An arginine on a surface loop of bacterial thymidine kinase sits amid a site of exposed hydrophobic side chains and glutamates. A 64-residue minibinder meets this site with a four-stranded sheet. No assay stands behind what follows: every structure and every effect on binding is a model's prediction.

Target sequence: MAKIHFKYGAMNSGKSDTLIKTAFNYEERGLKVIVVKPKIDTKGDDLIVARGGHKRSANILADQTTNLETEILKTKNAAVVLVDEAQFLTRDQISQLFRIAKQHGISVICYGLRADFRTELFPGSERLFEVADNIEKLPTMCFCGSQAEFNTRKVNGKYVFEGDQVAIDGKDKVEYDSLCGRCYIREGGTV

Starting binder, the first lead: AIFMFRGPNVNIDVYELPRRDGSYRYMIIVEYRDKRDGRWKVRVYKPRNERAMLRQLRRALREA

In silico complex, binder last:
């Protein structure tokens, strides 16, 4: 029976690398892979780049109105759907992926974050925690050596704990990092 | 999250999520380190109401 999986981790947990390796393993066996990536800004970039330099283009670049069920089913005999940055999909789009697994028998593996820098669940992640058959936390490390548990945002080198869940404006230098609970609170985070 | 617990081998988060009808649903996410393989695992609970949520949270804290 096909399943929908959620593999989540912090920013430095190797999610994109895992996605690319999984795609390669399926294709080595002659199996078709569909890669979905959400469109986060107006430029749209279909490229998934792992920290090790491996790259892969997405087959579907999804905005909030994209019907994933329709788009995925255009491909005959897909063995698996891999979703990058699944936290950014809408709740309804996750339900569409659930139907792809349960009604159409195509396995779905979603990669993404659990919560934003304010410790609130992303909409896609919330729905995945509700419906996924298997949920796995990918390991990651804080710079202090402890297990990282909080996603953080830096604007112009300073940690911030307020603002929009998705940063689309390129005016400021925005960086993302992951901290253990101790470092998160020390830098000014609240729970 | 309306509650957060952080231990060396377990993390517990409780979420209160609004429904369309103005009521709330709950979700408890327990991340724990499996001592057999050293990997982090996760369990998700969806209690129907506050009483069930507190009962499950208390149970999770005892096992932490």
């Amino acid at each position: 029976m096909a399943k929908i999986h959620f593999k989540y981790g912090a920013m430095n947990s190797g999610k994109s690398d895992t996605l690319i390796k999984t795609a390669f393993n399926y294709e080595e066996r002659g199996l078709k892979v569909i890669v979905v990536k959400p469109k986060i800004d107006t430029k749209g970039d279909d490229l998934i780049v792992a920290r090790g330099g491996h790259k892969r283009s997405a087959n579907i670049l999804a905005d909030q109105t994209t019907n994933l069920e329709t788009e995925i089913l255009k491909t005959k005999n897909a063995a698996v759907v891999l979703v990058d940055e699944a936290q950014f999909l809408t709740r309804d789009q996750i339900s569409q992926l659930f139907r792809i697994a349960k009604q159409h028998g195509i396995s779905v593996i979603c990669y993404g974050l659990r919560a934003d820098f304010r410790t609130e669940l992303f909409p896609g992640s919330e729905r995945l925690f509700e419906v996924a058959d298997n949920i796995e936390k990918l390991p990651t490390m804080c710079f202090c050596g402890s297990q990282a548990e909080f996603n953080t945002r830096k604007v112009n080198g300073k940690y911030v704990f307020e603002g929009d869940q998705v940063a689309i404006d390129g005016k400021d230098k925005v960086e993302y990092d992951s901290l253990c609970g101790r470092c998160y609170i020390r830098e000014g985070g609240t729970v | 999250a309306i509650f957060m617990f952080r231990g060396p081998n377990v993390n517990i988060d409780v979420y209160e999520l609004p429904r369309r009808d103005g009521s709330y649903r709950y979700m408890i996410i327990v991340e724990y380190r499996d001592k057999r393989d050293g990997r982090w695992k996760v369990r998700v609970y969806k209690p129907r109401n506050e009483r069930a949520m507190l009962r499950q949270l208390r149970r999770a804290l005892r096992e932490a």

The first variant combines A1I, D13E and E31D, and its predicted effect on binding is strongly unfavorable. No reliable pose emerges. In the current lead, A1 only grazes the target, but D13 and E31 both form salt bridges with target R114, and E31 also engages target Y8 and K137. Both acids keep their charge, so altered reach may be the trouble, though no single replacement can be blamed.

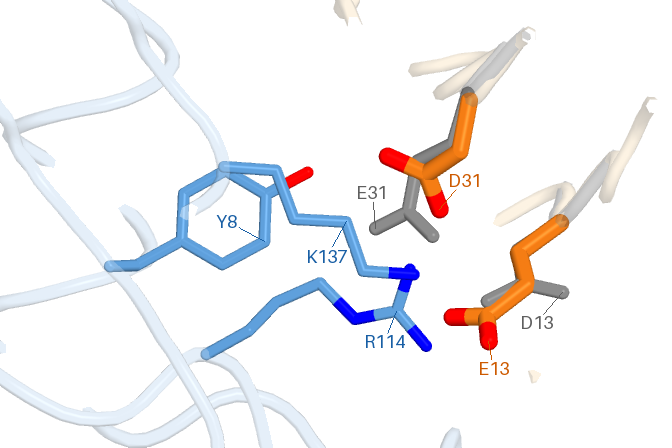
E31D and D13E overlaid on the lead's pose near target Y8, R114 and K137, with old side chains gray, new ones orange and target residues blue. These views use one predicted model apiece and draw its polar contacts as dashes; the text counts only contacts that most of the models share.

R6Q registers as making little predicted difference to affinity. On the binder's first strand, R6 pairs with target E149 but lies near the like-charged target R114. Glutamine gives up both and rests against target Y176, while the pose shifts and binder R33 takes up E149. Gains and losses seem to cancel, and R6 stays.

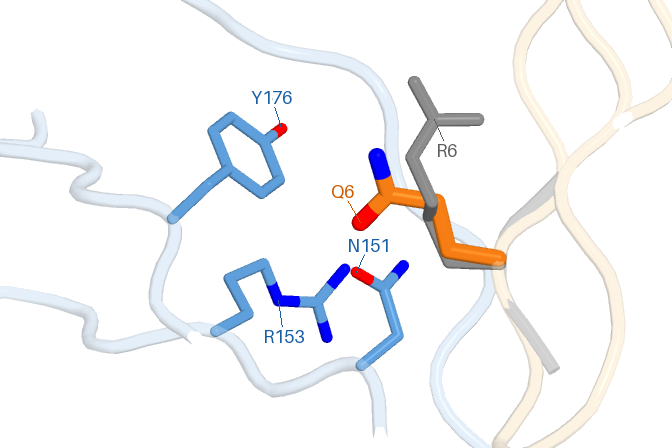
R6Q in the new pose, with target N151, R153 and Y176.

Relative to the current lead, Y15R, E31D and R39Q together make the modelled interaction much weaker. The model cannot place this variant with confidence. Y15 had covered target L121 and R39 had paired with target E136, while E31 is again shortened. Any of these changes could be responsible.

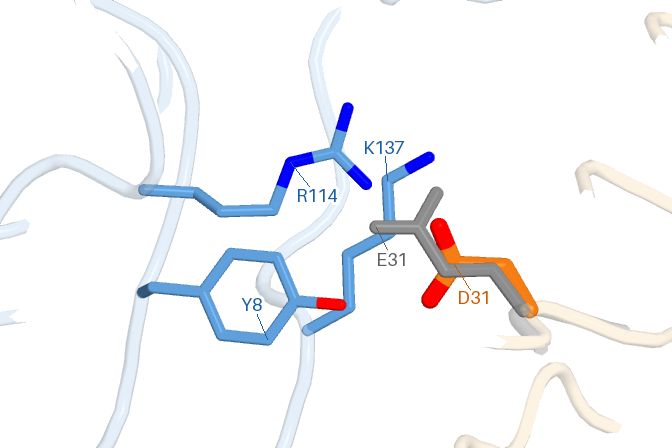
E31D overlaid on the lead's pose, with target Y8, R114 and K137.

With L17V, predicted affinity is compromised. L17, on the second strand, lies against E126 of a target helix. Valine is shorter and may not span that gap, although there is no trustworthy pose to check.

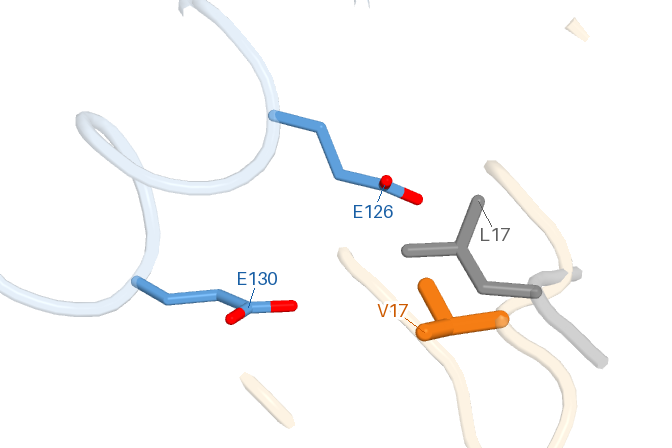
L17V overlaid on the lead's pose, with target E126 and E130.

M4R is expected to raise affinity. The first-strand methionine touches target T119, F150 and V191, whereas arginine keeps only T119. However, the pose shifts, and the backbone of binder G7 and the side chain of binder N11 gain hydrogen bonds to target N151. Binder R6 and R25 each lose a salt bridge. The benefit probably comes from this reseating, and the variant becomes the current lead.

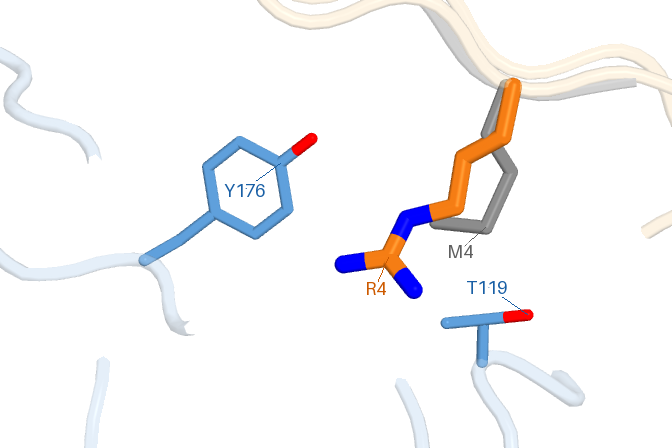
M4R in the new pose, with target T119 and Y176.

For R19M, I29L and V42Q, the computed effect on binding is sharply negative. No dependable pose is found. R19 had paired with target E130, I29 had rested on target R114 and F129, and V42 on target I135. Isoleucine and valine suit both a strand and a hydrophobic partner, so losing them plausibly hurts, but the three effects cannot be separated.

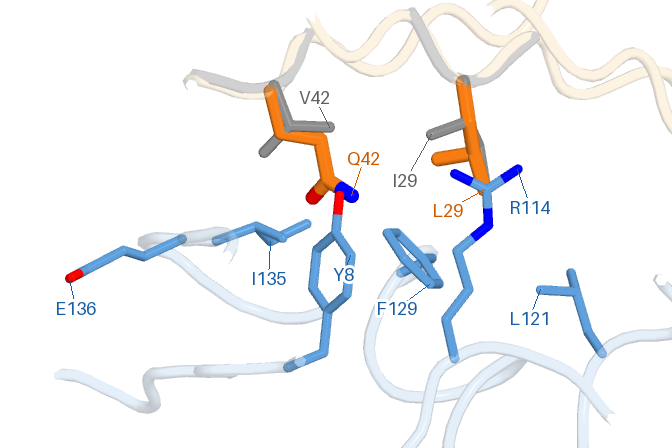
V42Q and I29L overlaid on the lead's pose, with target residues including R114, F129 and I135.

K46Y signals a large predicted loss of affinity. On the fourth strand, K46 lies along target E130 and donates a hydrogen bond to its backbone. A rigid aromatic ring probably cannot imitate that slender, flexible donor, and the pose becomes uncertain.

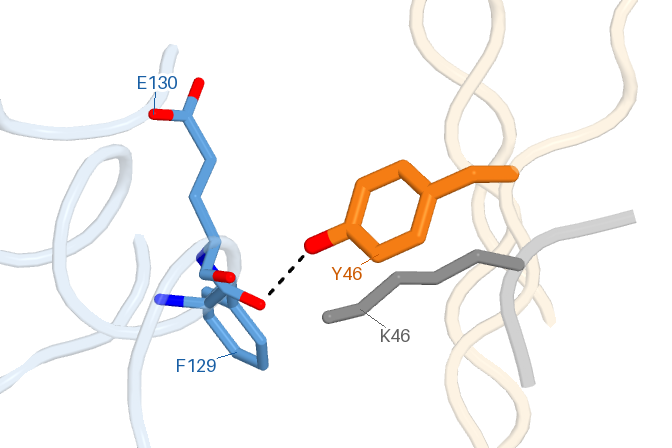
K46Y, with target F129 and E130.

Against the current lead, Y15I, G38N and V42Y give far weaker modelled binding. Here Y15 hydrogen-bonds to target R114 and the backbone of target T119, which isoleucine cannot do. Tyrosine at 42 may crowd target I135, while G38 had only brushed target E149. With no firm pose, these explanations remain guesses.

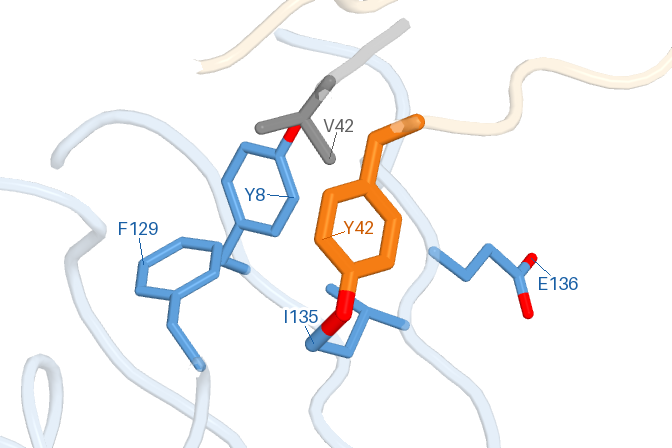
V42Y, with target Y8, F129, I135 and E136.

Predicted affinity is essentially unaltered by A60V. This position is on the binder's helix, and neither side chain makes lasting contact with the target. Elsewhere, binder R25 replaces R19 as the partner of target E130, apparently an even trade. The current lead is kept.

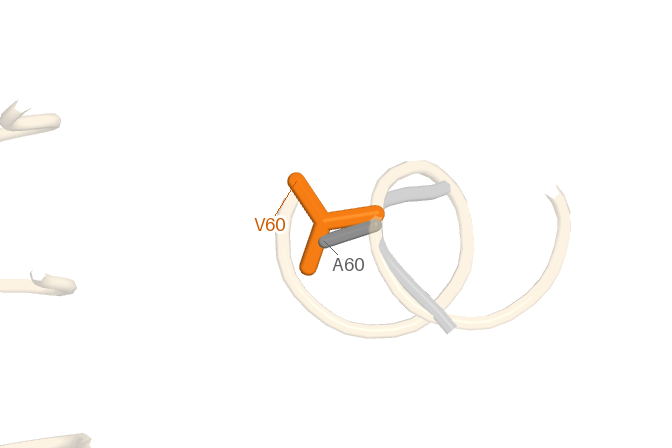
A60V, with no target residue close enough to draw.

V10T, E16R and K46Q are together expected to strengthen binding. T10 and R16, on the second strand, have no steady target partner. Q46 still lies along target E130 and, unlike tyrosine, remains slim and flexible. Binder R25 gains salt bridges with target E126 and E130, though it nears target R91, and binder Y15 loses its hydrogen bonds. No replacement can be credited alone, and all three enter the current lead.

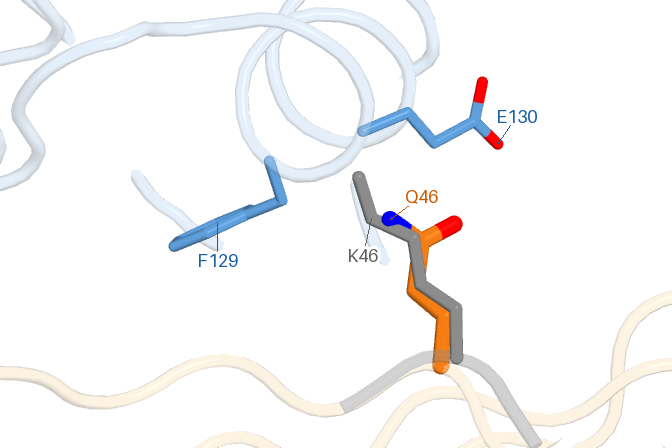
K46Q, with target F129 and E130.

The prediction for L17F, V44E and L61R is heavily unfavorable. No convincing pose results. V44 had packed against target F129, so glutamate would put a charge beside an aromatic ring and near target E130. The added bulk at 17 could also matter, as could a charge at 61, which lies on the binder's helix away from the target.

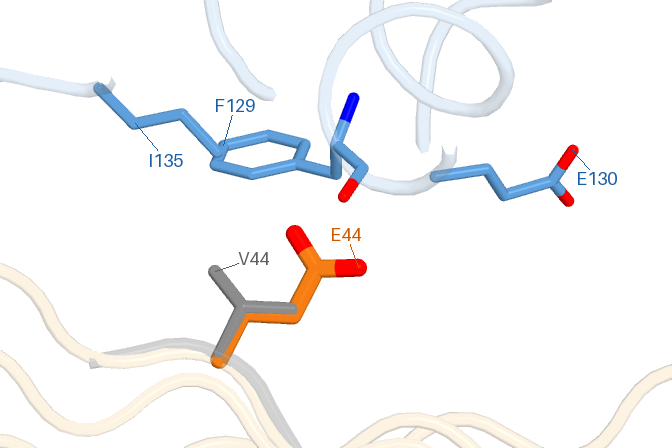
V44E overlaid on the lead's pose, with target F129, E130 and I135.

N11Q, L17I and R25Q point to a steep drop in predicted affinity. The model again settles on no clear pose. Glutamine at 25 cannot keep the salt bridges with target E126 and E130. The variant also lengthens the side chain that hydrogen-bonds to target N151 and reshapes the one against E126, so the cause is unresolved.

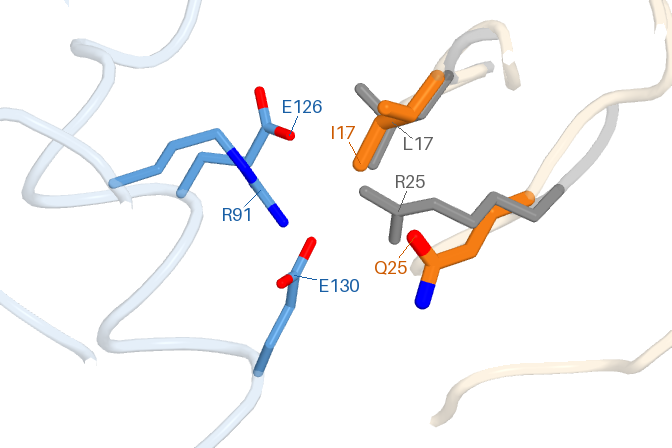
R25Q and L17I overlaid on the lead's pose, with target R91, E126 and E130.

Compared with the current lead, F3Q, Y15E and R33T leave the computed interaction much weaker. F3 had scarcely reached target Q165, but Y15 had covered target L121 and R33 had leaned on target F150. Glutamate and threonine offer less surface to these hydrophobic partners, a possible reason that no credible pose appears.

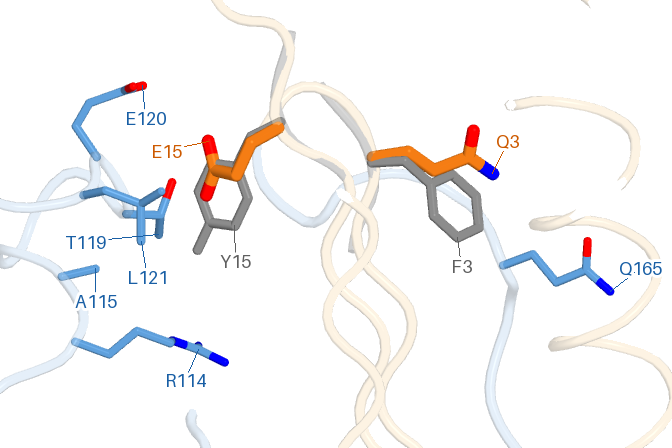
Y15E and F3Q overlaid on the lead's pose, with target residues including R114, L121 and Q165.

With G7K, N9D and P47L, predicted affinity improves. Position 7 hydrogen-bonds to target N151 through its backbone both before and after, and positions 9 and 47 have no lasting target contact. The contacts do not explain the result, although lysine and leucine may suit the binder's strands better than glycine and proline. All three carry forward into the current lead.

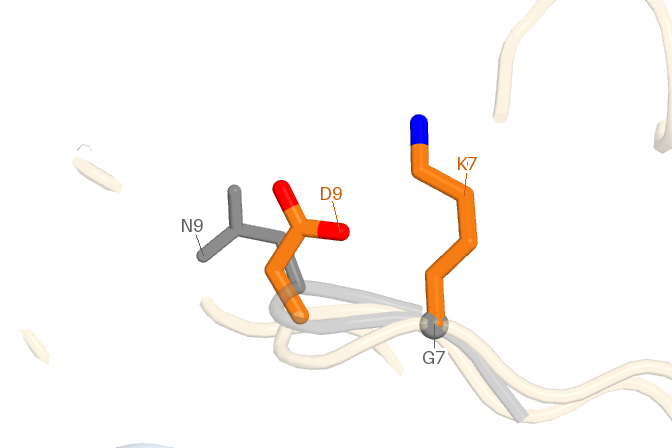
G7K and N9D, with no target residue close enough to draw.

L17K is expected to increase affinity. Leucine only rests against target E126, whereas lysine reaches its carboxylate and forms a salt bridge, which seems to outweigh the nearby positive charge of target R91. Binder P8 also gains packing on target F150, and binder I29 on target R114. This variant is now the current lead.

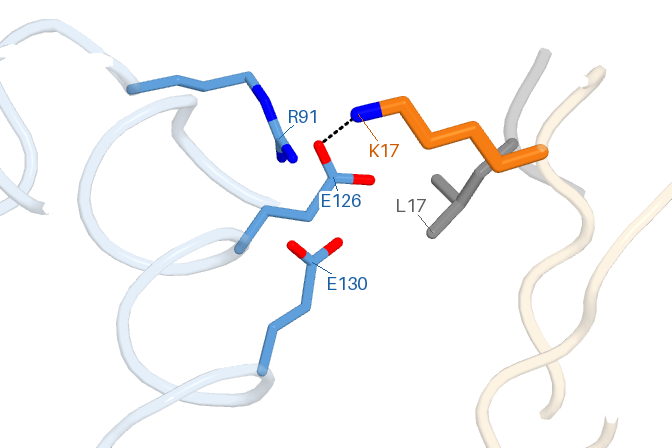
L17K, with target R91, E126 and E130.

The modelled effect of K17V on binding is unfavorable. Valine hardly reaches target E126, so the salt bridge disappears, and binder P8 loses target F150. Valine has now fallen behind both leucine and lysine here, suggesting that length matters as well as charge. K17 stays.

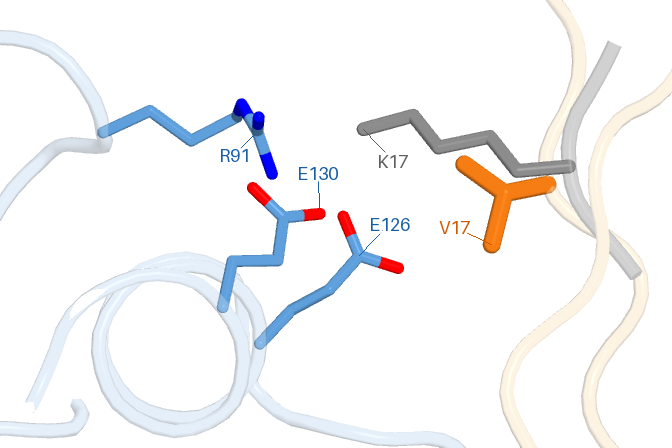
K17V, with target R91, E126 and E130.

P8E, K17A and V42I bring a large predicted loss of affinity. Loop residue P8 packs against target F150 and Y184 and shares a backbone hydrogen bond with target N151, and glutamate keeps none of this. A17 gives up the salt bridge with target E126. The pose shifts, and binder K7 and N11 also let go of N151. Because I42 preserves the packing on target Y8 and I135, the other two replacements are the likelier causes.

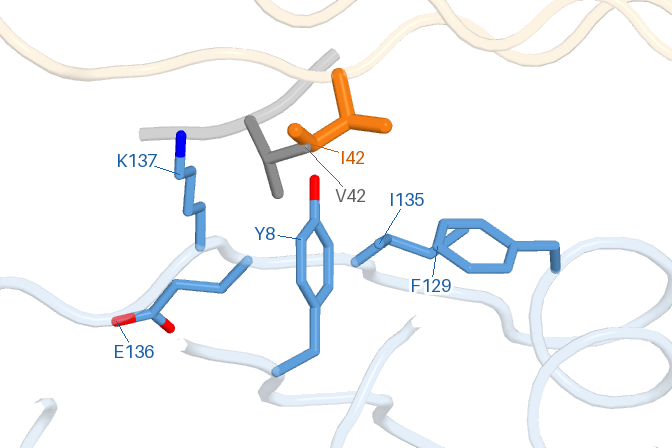
V42I, with target Y8, F129, I135, E136 and K137.

The best design overall is the L17K variant, which carries M4R, G7K, N9D, V10T, E16R, L17K, K46Q and P47L. Its interface is modelled with confidence, and it is predicted to bind far better than the starting design.

Final binder: AIFRFRKPDTNIDVYRKPRRDGSYRYMIIVEYRDKRDGRWKVRVYQLRNERAMLRQLRRALREA

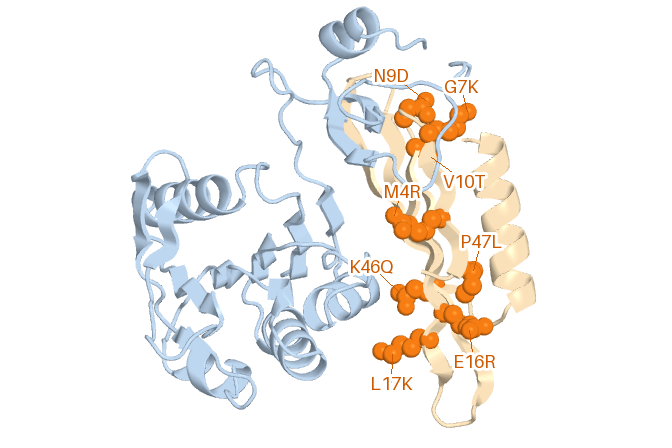
The final complex, with the target pale blue, the binder pale orange and side chains that differ from the start as orange spheres.

Against this target, the predictions favor a hydrophobic center bordered by matched charges. Binder Y15, M27, I29, V42 and V44 cover target L121, F129, I135 and Y8. Binder D13 and E31 pair with target R114, and E31 also holds target K137. Long, positive side chains at 17 and 25 meet target E126 and E130, while a slim hydrogen-bond donor at 46, glutamine or lysine, reaches the backbone of E130. At the other edge, the binder's backbone at 7 and 8 and its N11 side chain hold target N151, with P8 against target F150 and Y184. Arginine is preferred to methionine at 4.

The clearest things to avoid are valine at 17 and tyrosine at 46. More tentatively, since these were tried only in combination, the predictions argue against resizing the acids at 13 and 31, replacing P8, Y15 or R25, and putting polar or bulky side chains at 42 and 44.